# Substitutions in a nanobody modelled against endoribonuclease YbeY

Target, endoribonuclease YbeY from Pseudomonadota: MATLEVVVQYALPRRGLPSAATLHRAARAAWRGTGRADVALRVVDADEGLELNRGFRGRDYATNVLSFPAPDLPPMAAGEPRYLGDIVLCAPVLAREAAEQGKSLRAHYSHMVVHGLLHLQGMDHQESGEAEAMEAVERSILAGLGYPDPYQTGSPARDPSAPATGTVPNA

Starting nanobody, numbered sequentially: QVQLAESGGGLVQPGGSLRLSCSASGGISYIRFAGWYRQAPGKQRELVASISFDGDGTTNYADSVKGRFTISRDNVEKRVYLEMNNLKPEDTAVYYCNAFVRITRYWGQGTQVTVSS

Predicted complex (target, then binder):
């Protein structure tokens, strides 16, 4: 029985993008809760990514990943999954970042999905101690999926000068 | 299925005011964002204003309408409003309501706003 229900939507042609199964696997690997919950993952182009980042964060650029937590909702009906939130992935930003960092698209998308899922579950990386803890969890989850450490020295981690990079923490 | 319906458009003189309304109906689980876009003849559709249904209701406005237009929402009735003041001929366009219900985007059919003396 699945405890996290995941829906994947592509708002652009899928050719060259990671499969829905890849994104499902990353999301489920990052689920740390109990009971039933649901999340939607949406892969978007730069125009939609900009619109969502502007509307949600007040920022005038497309960013790699946005996590939309569920609002405070009234009590759920018995047996219904808890609405966890939604995650938006901006395909052109992620493609550029993967190329710049020497990562496969599959690895980079999986990292962003894991990162977004941990945020939806209440992890925060705004303080240095929290950032180190969150990165350790991310490394562990990604290693279990068979991906390399996304924070290794050879990666240009979050280049703030690159356009449309660095969603969390500055998104 | 979700449907959005706009109302409140019409003909108005320069300097006048209009209030657009957008109502959402159907299987509305949760609205994330809503907004107004407009398209003038021969132009691309452009964002006018948007409002978040999350948290404190963050708003955004196109530079061309700041200080003249106000977007607002009614979370209970699932409505979005655009109060347009000090209207100018360049505001003439078809105005479209837009909303994300969770992560699915919906559009209304549009309402015409004409600013002419």
């Amino acid at each position: 029985m699945a405890t996290l229900e995941v829906v994947v939507q592509y708002a652009l042609p899928r050719r060259g993008l990671p499969s829905a199964a890849t994104l499902h696997r990353a999301a489920r690997a990052a689920w740390r809760g109990t009971g039933r919950a649901d999340v939607a993952l949406r892969v978007v182009d730069a125009d939609e990514g900009l619109e969502l980042n502007r509307g949600f964060r007040g920022r005038d650029y497309a960013t790699n990943v946005l996590s939309f937590p569920a609002p405070d909702l009234p009590p759920m009906a018995a047996g219904e999954p808890r609405y966890l939130g939604d995650i938006v992935l901006c395909a052109p930003v992620l493609a550029r970042e993967a190329a710049e960092q020497g990562k496969s698209l599959r690895a980079h998308y999986s990292h962003m999905v894991v990162h977004g899922l941990l945020h939806l579950q209440g992890m925060d990386h705004q303080e240095s101690g929290e950032a180190e803890a969150m990165e350790a969890v991310e490394r562990s989850i990604l290693a279990g999926l068979g991906y390399p450490d996304p924070y290794q020295t050879g990666s240009p981690a979050r280049d703030p000068s690159a356009p449309a990079t660095g969603t969390v923490p500055n998104a | 299925q979700v449907q959005l319906a706009e109302s409140g458009g019409g003909l108005v003189q320069p300097g006048g005011s209009l209030r657009l309304s957008c109502s959402a109906s159907g299987g509305i689980s949760y609205i994330r964002f809503a907004g107004w876009y407009r398209q003038a003849p021969g132009k691309q559709r452009e964002l006018v204003a948007s409002i978040s249904f999350d948290g404190d209701g963050t708003t955004n406005y196109a530079d061309s309408v700041k200080g003249r237009f106000t977007i607002s929402r009614d979370n209970v009735e699932k409505r979005v409003y655009l109060e347009m003041n000090n209207l100018k001929p360049e505001d003439t366009a078809v105005y479209y309501c837009n909303a994300f219900v969770r992560i699915t985007r919906y559009w209304g059919q549009g309402t015409q706003v004409t600013v002419s003396s």

All structures and binding effects described here were predicted computationally, not measured.

## The three binder loops

Step 1 combined Y30K, F33M and F100W and was inferior by the score to the starting design, which remained the reference (the best design so far). Neither could be placed reliably on the target, so contacts offered no explanation.

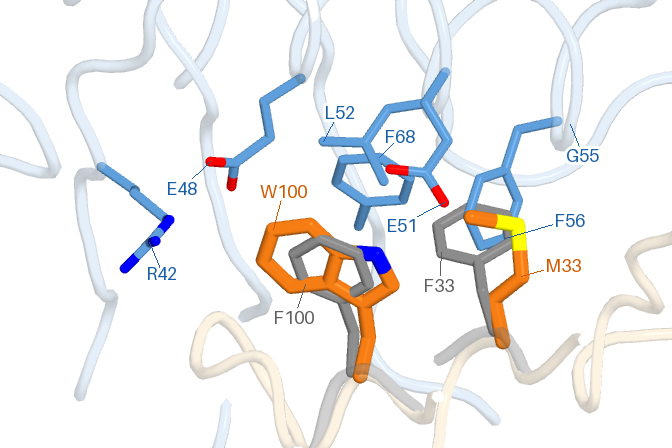
F33M and F100W near target Leu52, Phe56 and Phe68, with old side chains gray, new ones orange and target residues blue. Only one of the repeated predictions is pictured each time, with dashes for its possible hydrogen bonds; the description keeps to bonds found in a majority of the models.

In step 2, I31V with S52R also reduced predicted binding. The binder's placement stayed uncertain, and both substitutions were dropped.

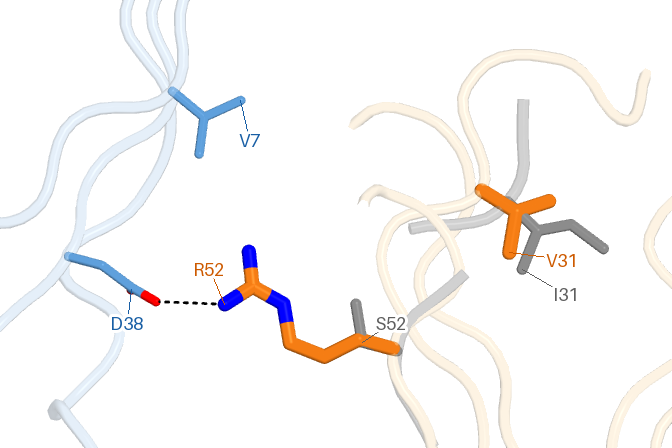
S52R and I31V with target Val7 and Asp38, the old binder overlaid on the new pose.

Step 3 introduced R32S, I103L and R105L, improved predicted binding greatly and became the reference. A defined interface appeared. In CDR3, Leu103 lay against target Gln9, Ala40, Arg42 and Asp86, its backbone hydrogen-bonded to Asp86, and Leu105 met target Glu51. In CDR1, Ser32 rested on target Phe68. Removing two long, charged arginines may have let the loops settle, although no substitution could be credited individually.

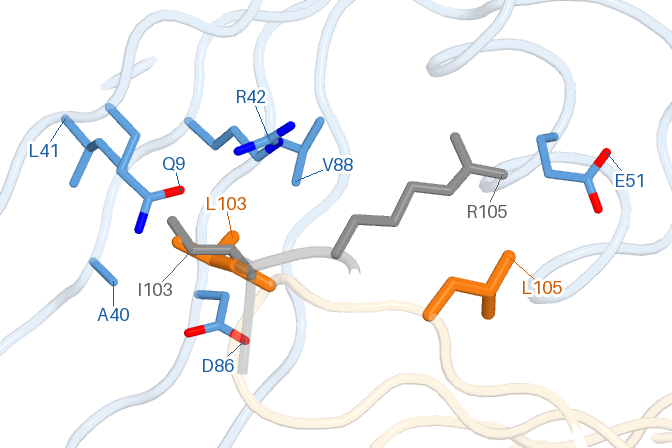
I103L and R105L with target Gln9, Ala40, Arg42, Glu51 and Asp86.

## Target Phe68 and the adjoining strands and loop

Step 4, comprising S32F, S52D and D54G, was predicted to weaken binding sharply and was discarded. Phe32 reached beyond target Phe68 to Pro69, Ala70, Tyr83, Gly85 and Asp86, but binder Tyr30 lost target Tyr83, suggesting that the new ring displaced it. In CDR2, Asp52 only grazed target Phe56, which serine had contacted more fully, and Gly54 gave up faint contacts with target Phe56 and Pro69.

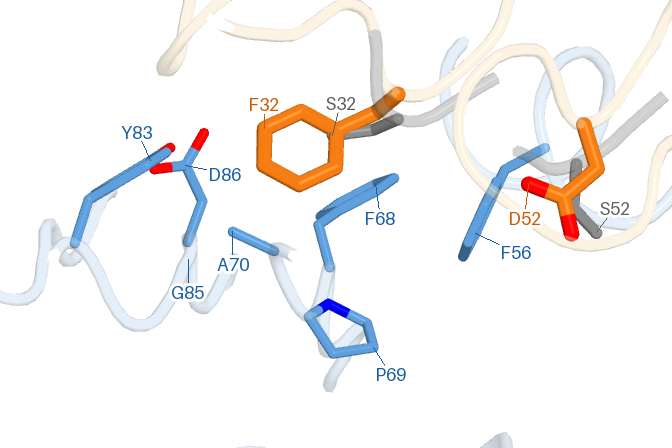
S32F and S52D with target Phe56, Phe68, Pro69 and Tyr83.

With S29R and S52R, step 5 was superior by the score and replaced the reference. Arg29 reached target Met76, whereas serine had lacked a stable partner, and Arg52 kept the contact with target Phe56, plausibly because arginine lies well against aromatic rings. Binder Arg102 also gained a salt bridge to target Asp38, and Leu103 added target Leu41. S52R had been part of the inferior step 2, so any benefit may have required an established pose.

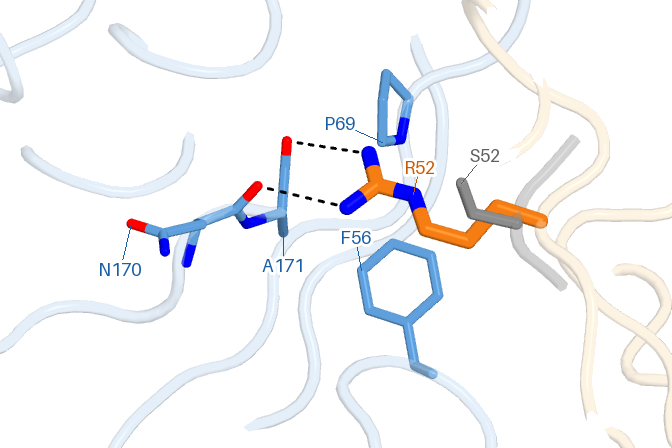
S52R with target Phe56 and Pro69.

In step 6, I31V and L103G greatly reduced predicted binding and were not kept. Val31 brushed target Pro71, where isoleucine had made no lasting contact. Gly103 preserved the backbone hydrogen bond to target Asp86 but lost the leucine's packing across the target strands, the likelier cause of the decline.

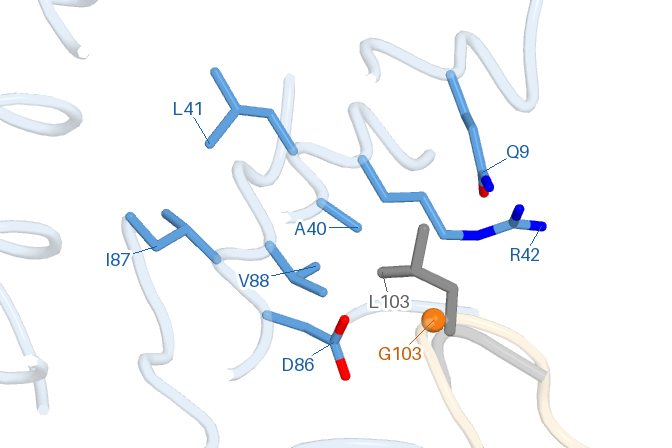
L103G with target Gln9, Ala40, Leu41, Arg42 and Asp86.

Step 7 paired G55S with V101A, was predicted to bind more tightly and became the reference. Previously without stable partners, these positions now lightly touched target Asp72 (Ser55) and Asp86 (Ala101). The clearer gains lay nearby: binder Phe53 and framework Asn75 hydrogen-bonded to the backbone of target Asp72, and the Arg102 backbone bonded to target Asp86. Although binder Tyr30 lost target Ala70, the substitutions may have helped indirectly by adjusting loop shape.

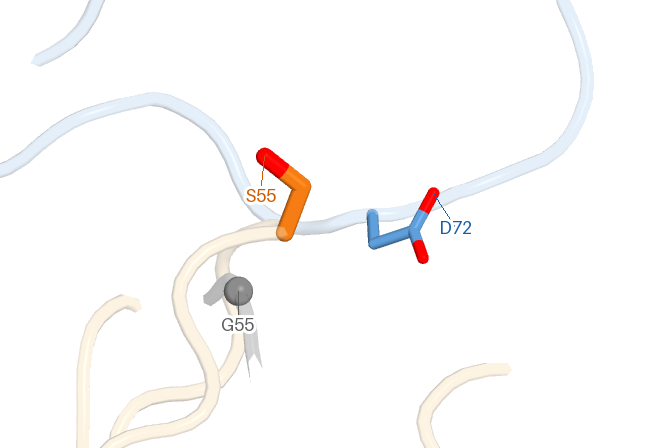
G55S beside target Asp72.

S32I and S50Y made step 8 far inferior by the score, and the reference stood. Ile32 added target Asp86 to the Phe68 contact. Ser50 had hydrogen-bonded to the backbone of target Gly55, whereas Tyr50 bonded to that of Phe56 and extended over Arg57 and Gly58. Binder Phe33, Leu47 and Asn60 lost target Leu52, Arg54 and Gly58, respectively, as though the added bulk had pushed the binder off this helix.

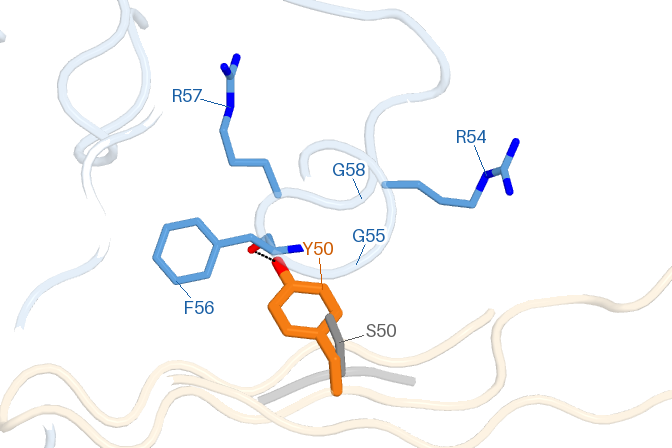
S50Y with target Gly55, Phe56, Arg57 and Gly58.

For R29M and S32W in step 9, predicted binding fell steeply, and neither was retained. Neutral Met29 lost the salt bridge that Arg29 by then made with target Glu80. Trp32 spread from target Phe68 across Pro69, Ala70, Pro71 and Tyr83, while binder Phe53 lost target Pro71 and Asp72, and binder Asp54 lost Pro69. The large ring probably crowded CDR2 away from the target loop.

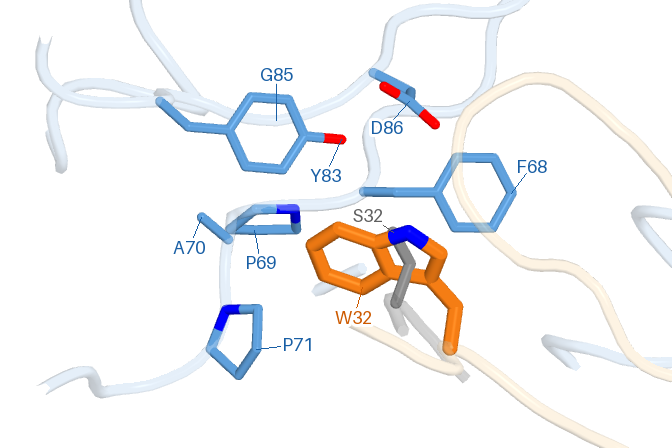
S32W with target Phe68, Pro69, Ala70, Pro71 and Tyr83.

Step 10 repeated I31V and L103G on the newer reference and was predicted to bind more weakly, so it was set aside. Val31 skimmed target Pro71 as isoleucine did. Gly103 made backbone hydrogen bonds to target Arg42 and Asp86, and binder Ser32 and Phe100 gained contacts, but the leucine's packing and the Arg102 backbone bond disappeared. Polar bonds apparently could not replace the hydrophobic side chain.

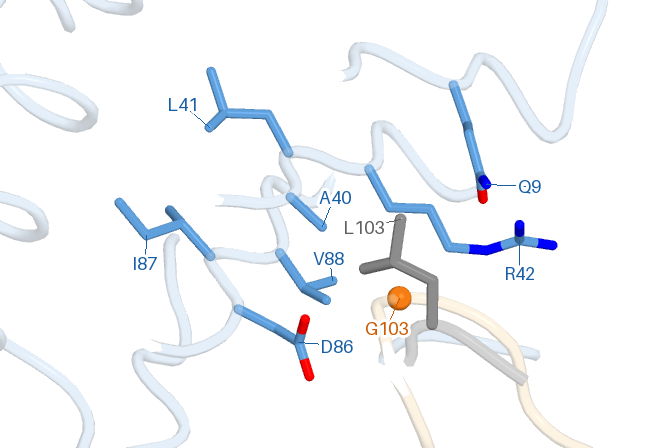
L103G with target Ala40, Arg42, Asp86 and Val88.

## The helix face around target Phe56

In step 11, F33Y with R52E was predicted to weaken binding and was rejected. Tyr33 retained the phenylalanine's contacts with target Leu52, Gly55, Phe56 and Phe68, and Glu52 stayed on target Phe56 while adding a salt bridge to Arg57. However, binder Ser50, Leu105 and Trp107 lost packing along the helix. A hydroxyl may have suited this largely nonpolar patch poorly, though the charge reversal could equally have been responsible.

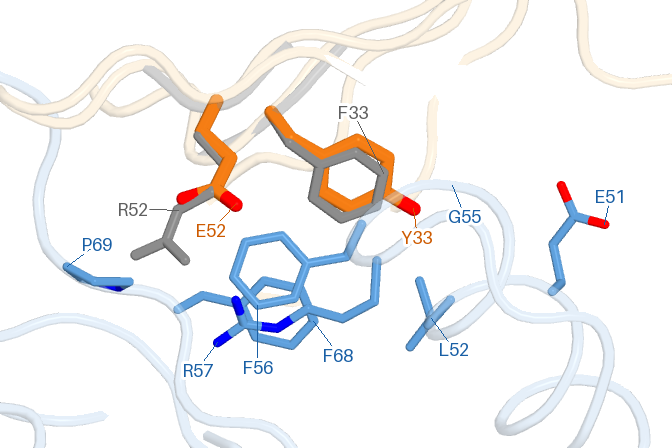
F33Y and R52E with target Leu52, Phe56, Arg57 and Phe68.

Step 12, R52F with R102G, proved far inferior by the score and was abandoned. Phe52 added target Phe68 and Pro69 to the Phe56 contact, but Gly102 lost the arginine's salt bridge to target Asp38, its packing against Tyr83 and its backbone bond to Asp86. Binder Ser32, Phe33 and Leu47 also lost contacts. The extra aromatic packing seemingly could not offset losing the CDR3 anchor.

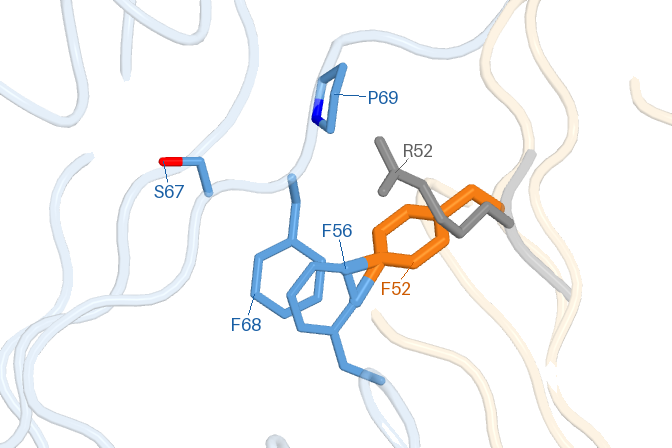
R52F with target Phe56, Phe68 and Pro69.

Predicted binding was reduced by S32N and R52K in step 13, leaving the reference in place. Asn32 stayed against target Phe68 and added hydrogen bonds to Tyr83 and the Phe68 and Pro69 backbone, while Lys52 met target Phe56 as arginine had. These contacts did not account for the decline.

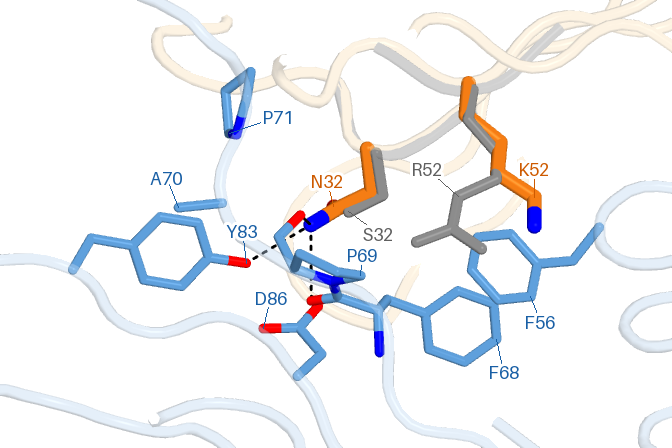
S32N and R52K with target Phe56, Phe68, Pro69 and Tyr83.

Step 14 tested I31T and F33M, which were inferior by the score and not adopted. Thr31 still grazed target Pro71, and Met33 kept the ring's partners, but binder Asn75 lost its hydrogen bond to target Asp72. Flexible methionine may have fitted target Phe56 and Phe68 less snugly than phenylalanine.

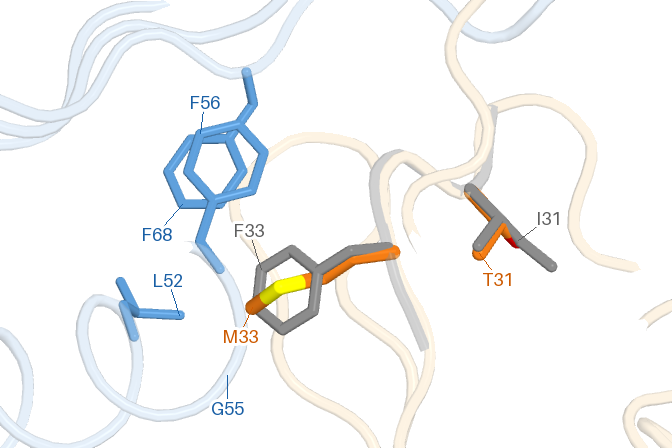
F33M and I31T with target Leu52, Gly55, Phe56 and Phe68.

## The region around target Asp86

The step 15 variant, carrying S32I, N98L and F100Q, was predicted to bind much more weakly and was dropped. Ile32 added target Tyr83 to the Phe68 contact, and Leu98, like asparagine, scarcely reached target Glu51. Gln100 kept target Leu52 but lost Phe68, plausibly because an amide substitutes poorly for a ring there. Binder Arg102 also lost its backbone bond to target Asp86.

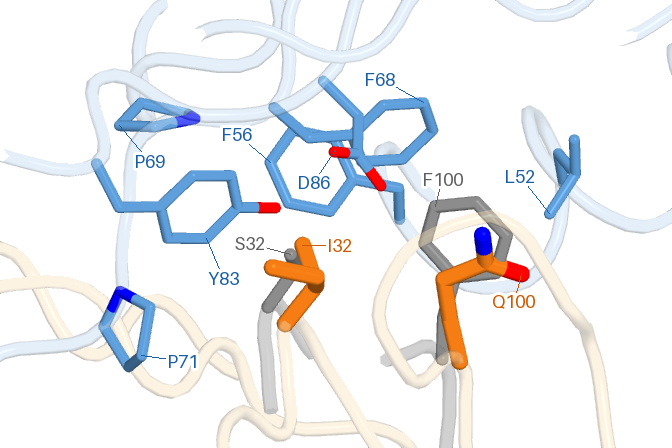
S32I and F100Q with target Leu52, Phe68 and Tyr83.

In step 16, D54F and L103N greatly reduced predicted binding and were discarded. Binder Asp54 had rested on target Pro69 and Leu103 on the strands, but the variant could no longer be placed reliably. Losing leucine was a plausible cause, given the glycine results, although Phe54 may have contributed.

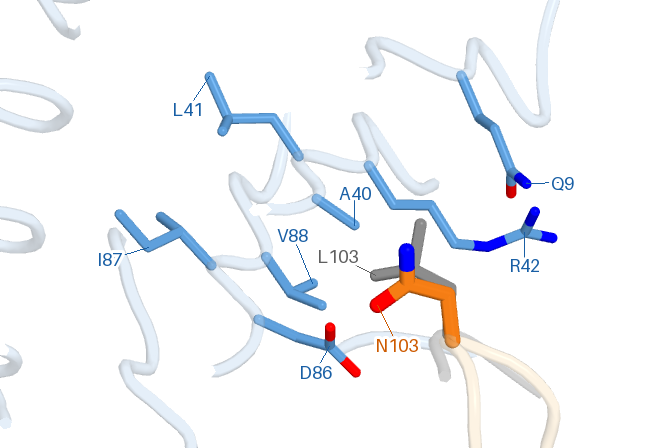
L103N, overlaid on the earlier design's pose, with target Ala40, Leu41, Arg42 and Asp86.

Step 17 combined I31T, S32D and F53L and was far inferior by the score, so the reference was kept. Thr31 lost a marginal contact with target Pro71. Asp32 remained on target Phe68 but placed a negative charge near Asp86, probably causing repulsion. Leu53 lost the phenylalanine's contact with target Pro71 and its backbone bond to Asp72, and binder Asp54 and Asn75 also let go of that loop.

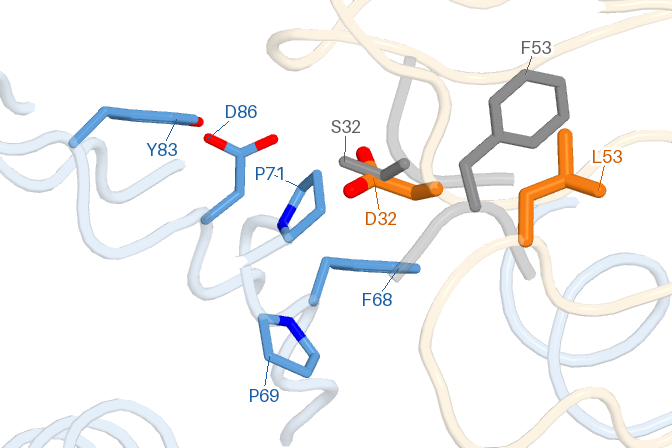
S32D and F53L with target Phe68, Pro71 and Asp86.

## The whole interface

The best design came from step 7 and carried S29R, R32S, S52R, G55S, V101A, I103L and R105L. It had a confidently modelled interface and was predicted to bind far more tightly than the start.

Final sequence: QVQLAESGGGLVQPGGSLRLSCSASGGIRYISFAGWYRQAPGKQRELVASIRFDSDGTTNYADSVKGRFTISRDNVEKRVYLEMNNLKPEDTAVYYCNAFARLTLYWGQGTQVTVSS

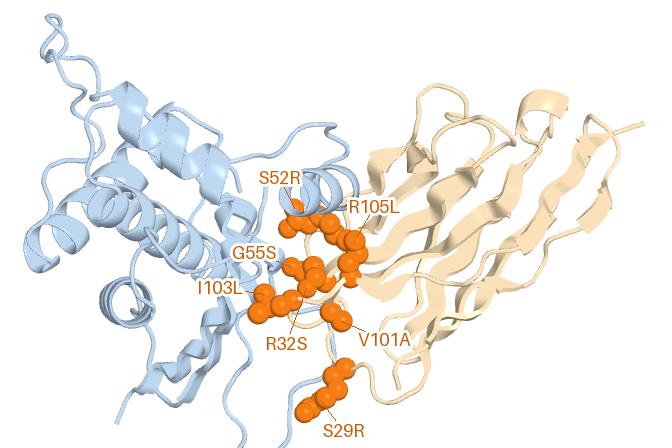
The final complex, with the target pale blue, the binder pale orange and side chains differing from the start as orange spheres.

Because substitutions were always combined, individual preferences remained inferences. On the target strands, the predictions favored binder Leu103 for packing and Arg102 for pairing with Asp38, both with backbone bonds to Asp86. Around target Leu52, Phe56 and Phe68, they favored phenylalanine at binder positions 33 and 100, supported by Leu105 and Arg52, with small serines at 32 and 50. Along the target segment from Pro71 to Tyr83, they favored aromatic binder Tyr30 and Phe53, hydrogen bonds to the Asp72 backbone, and Arg29 opposite Glu80.

The predictions argued against anything larger than serine at binder position 32, negative charge near target Asp86, bulk at binder position 50, and loss of the Arg102 or Leu103 side chains. Added contacts often accompanied weaker predicted binding, especially when established ones were displaced.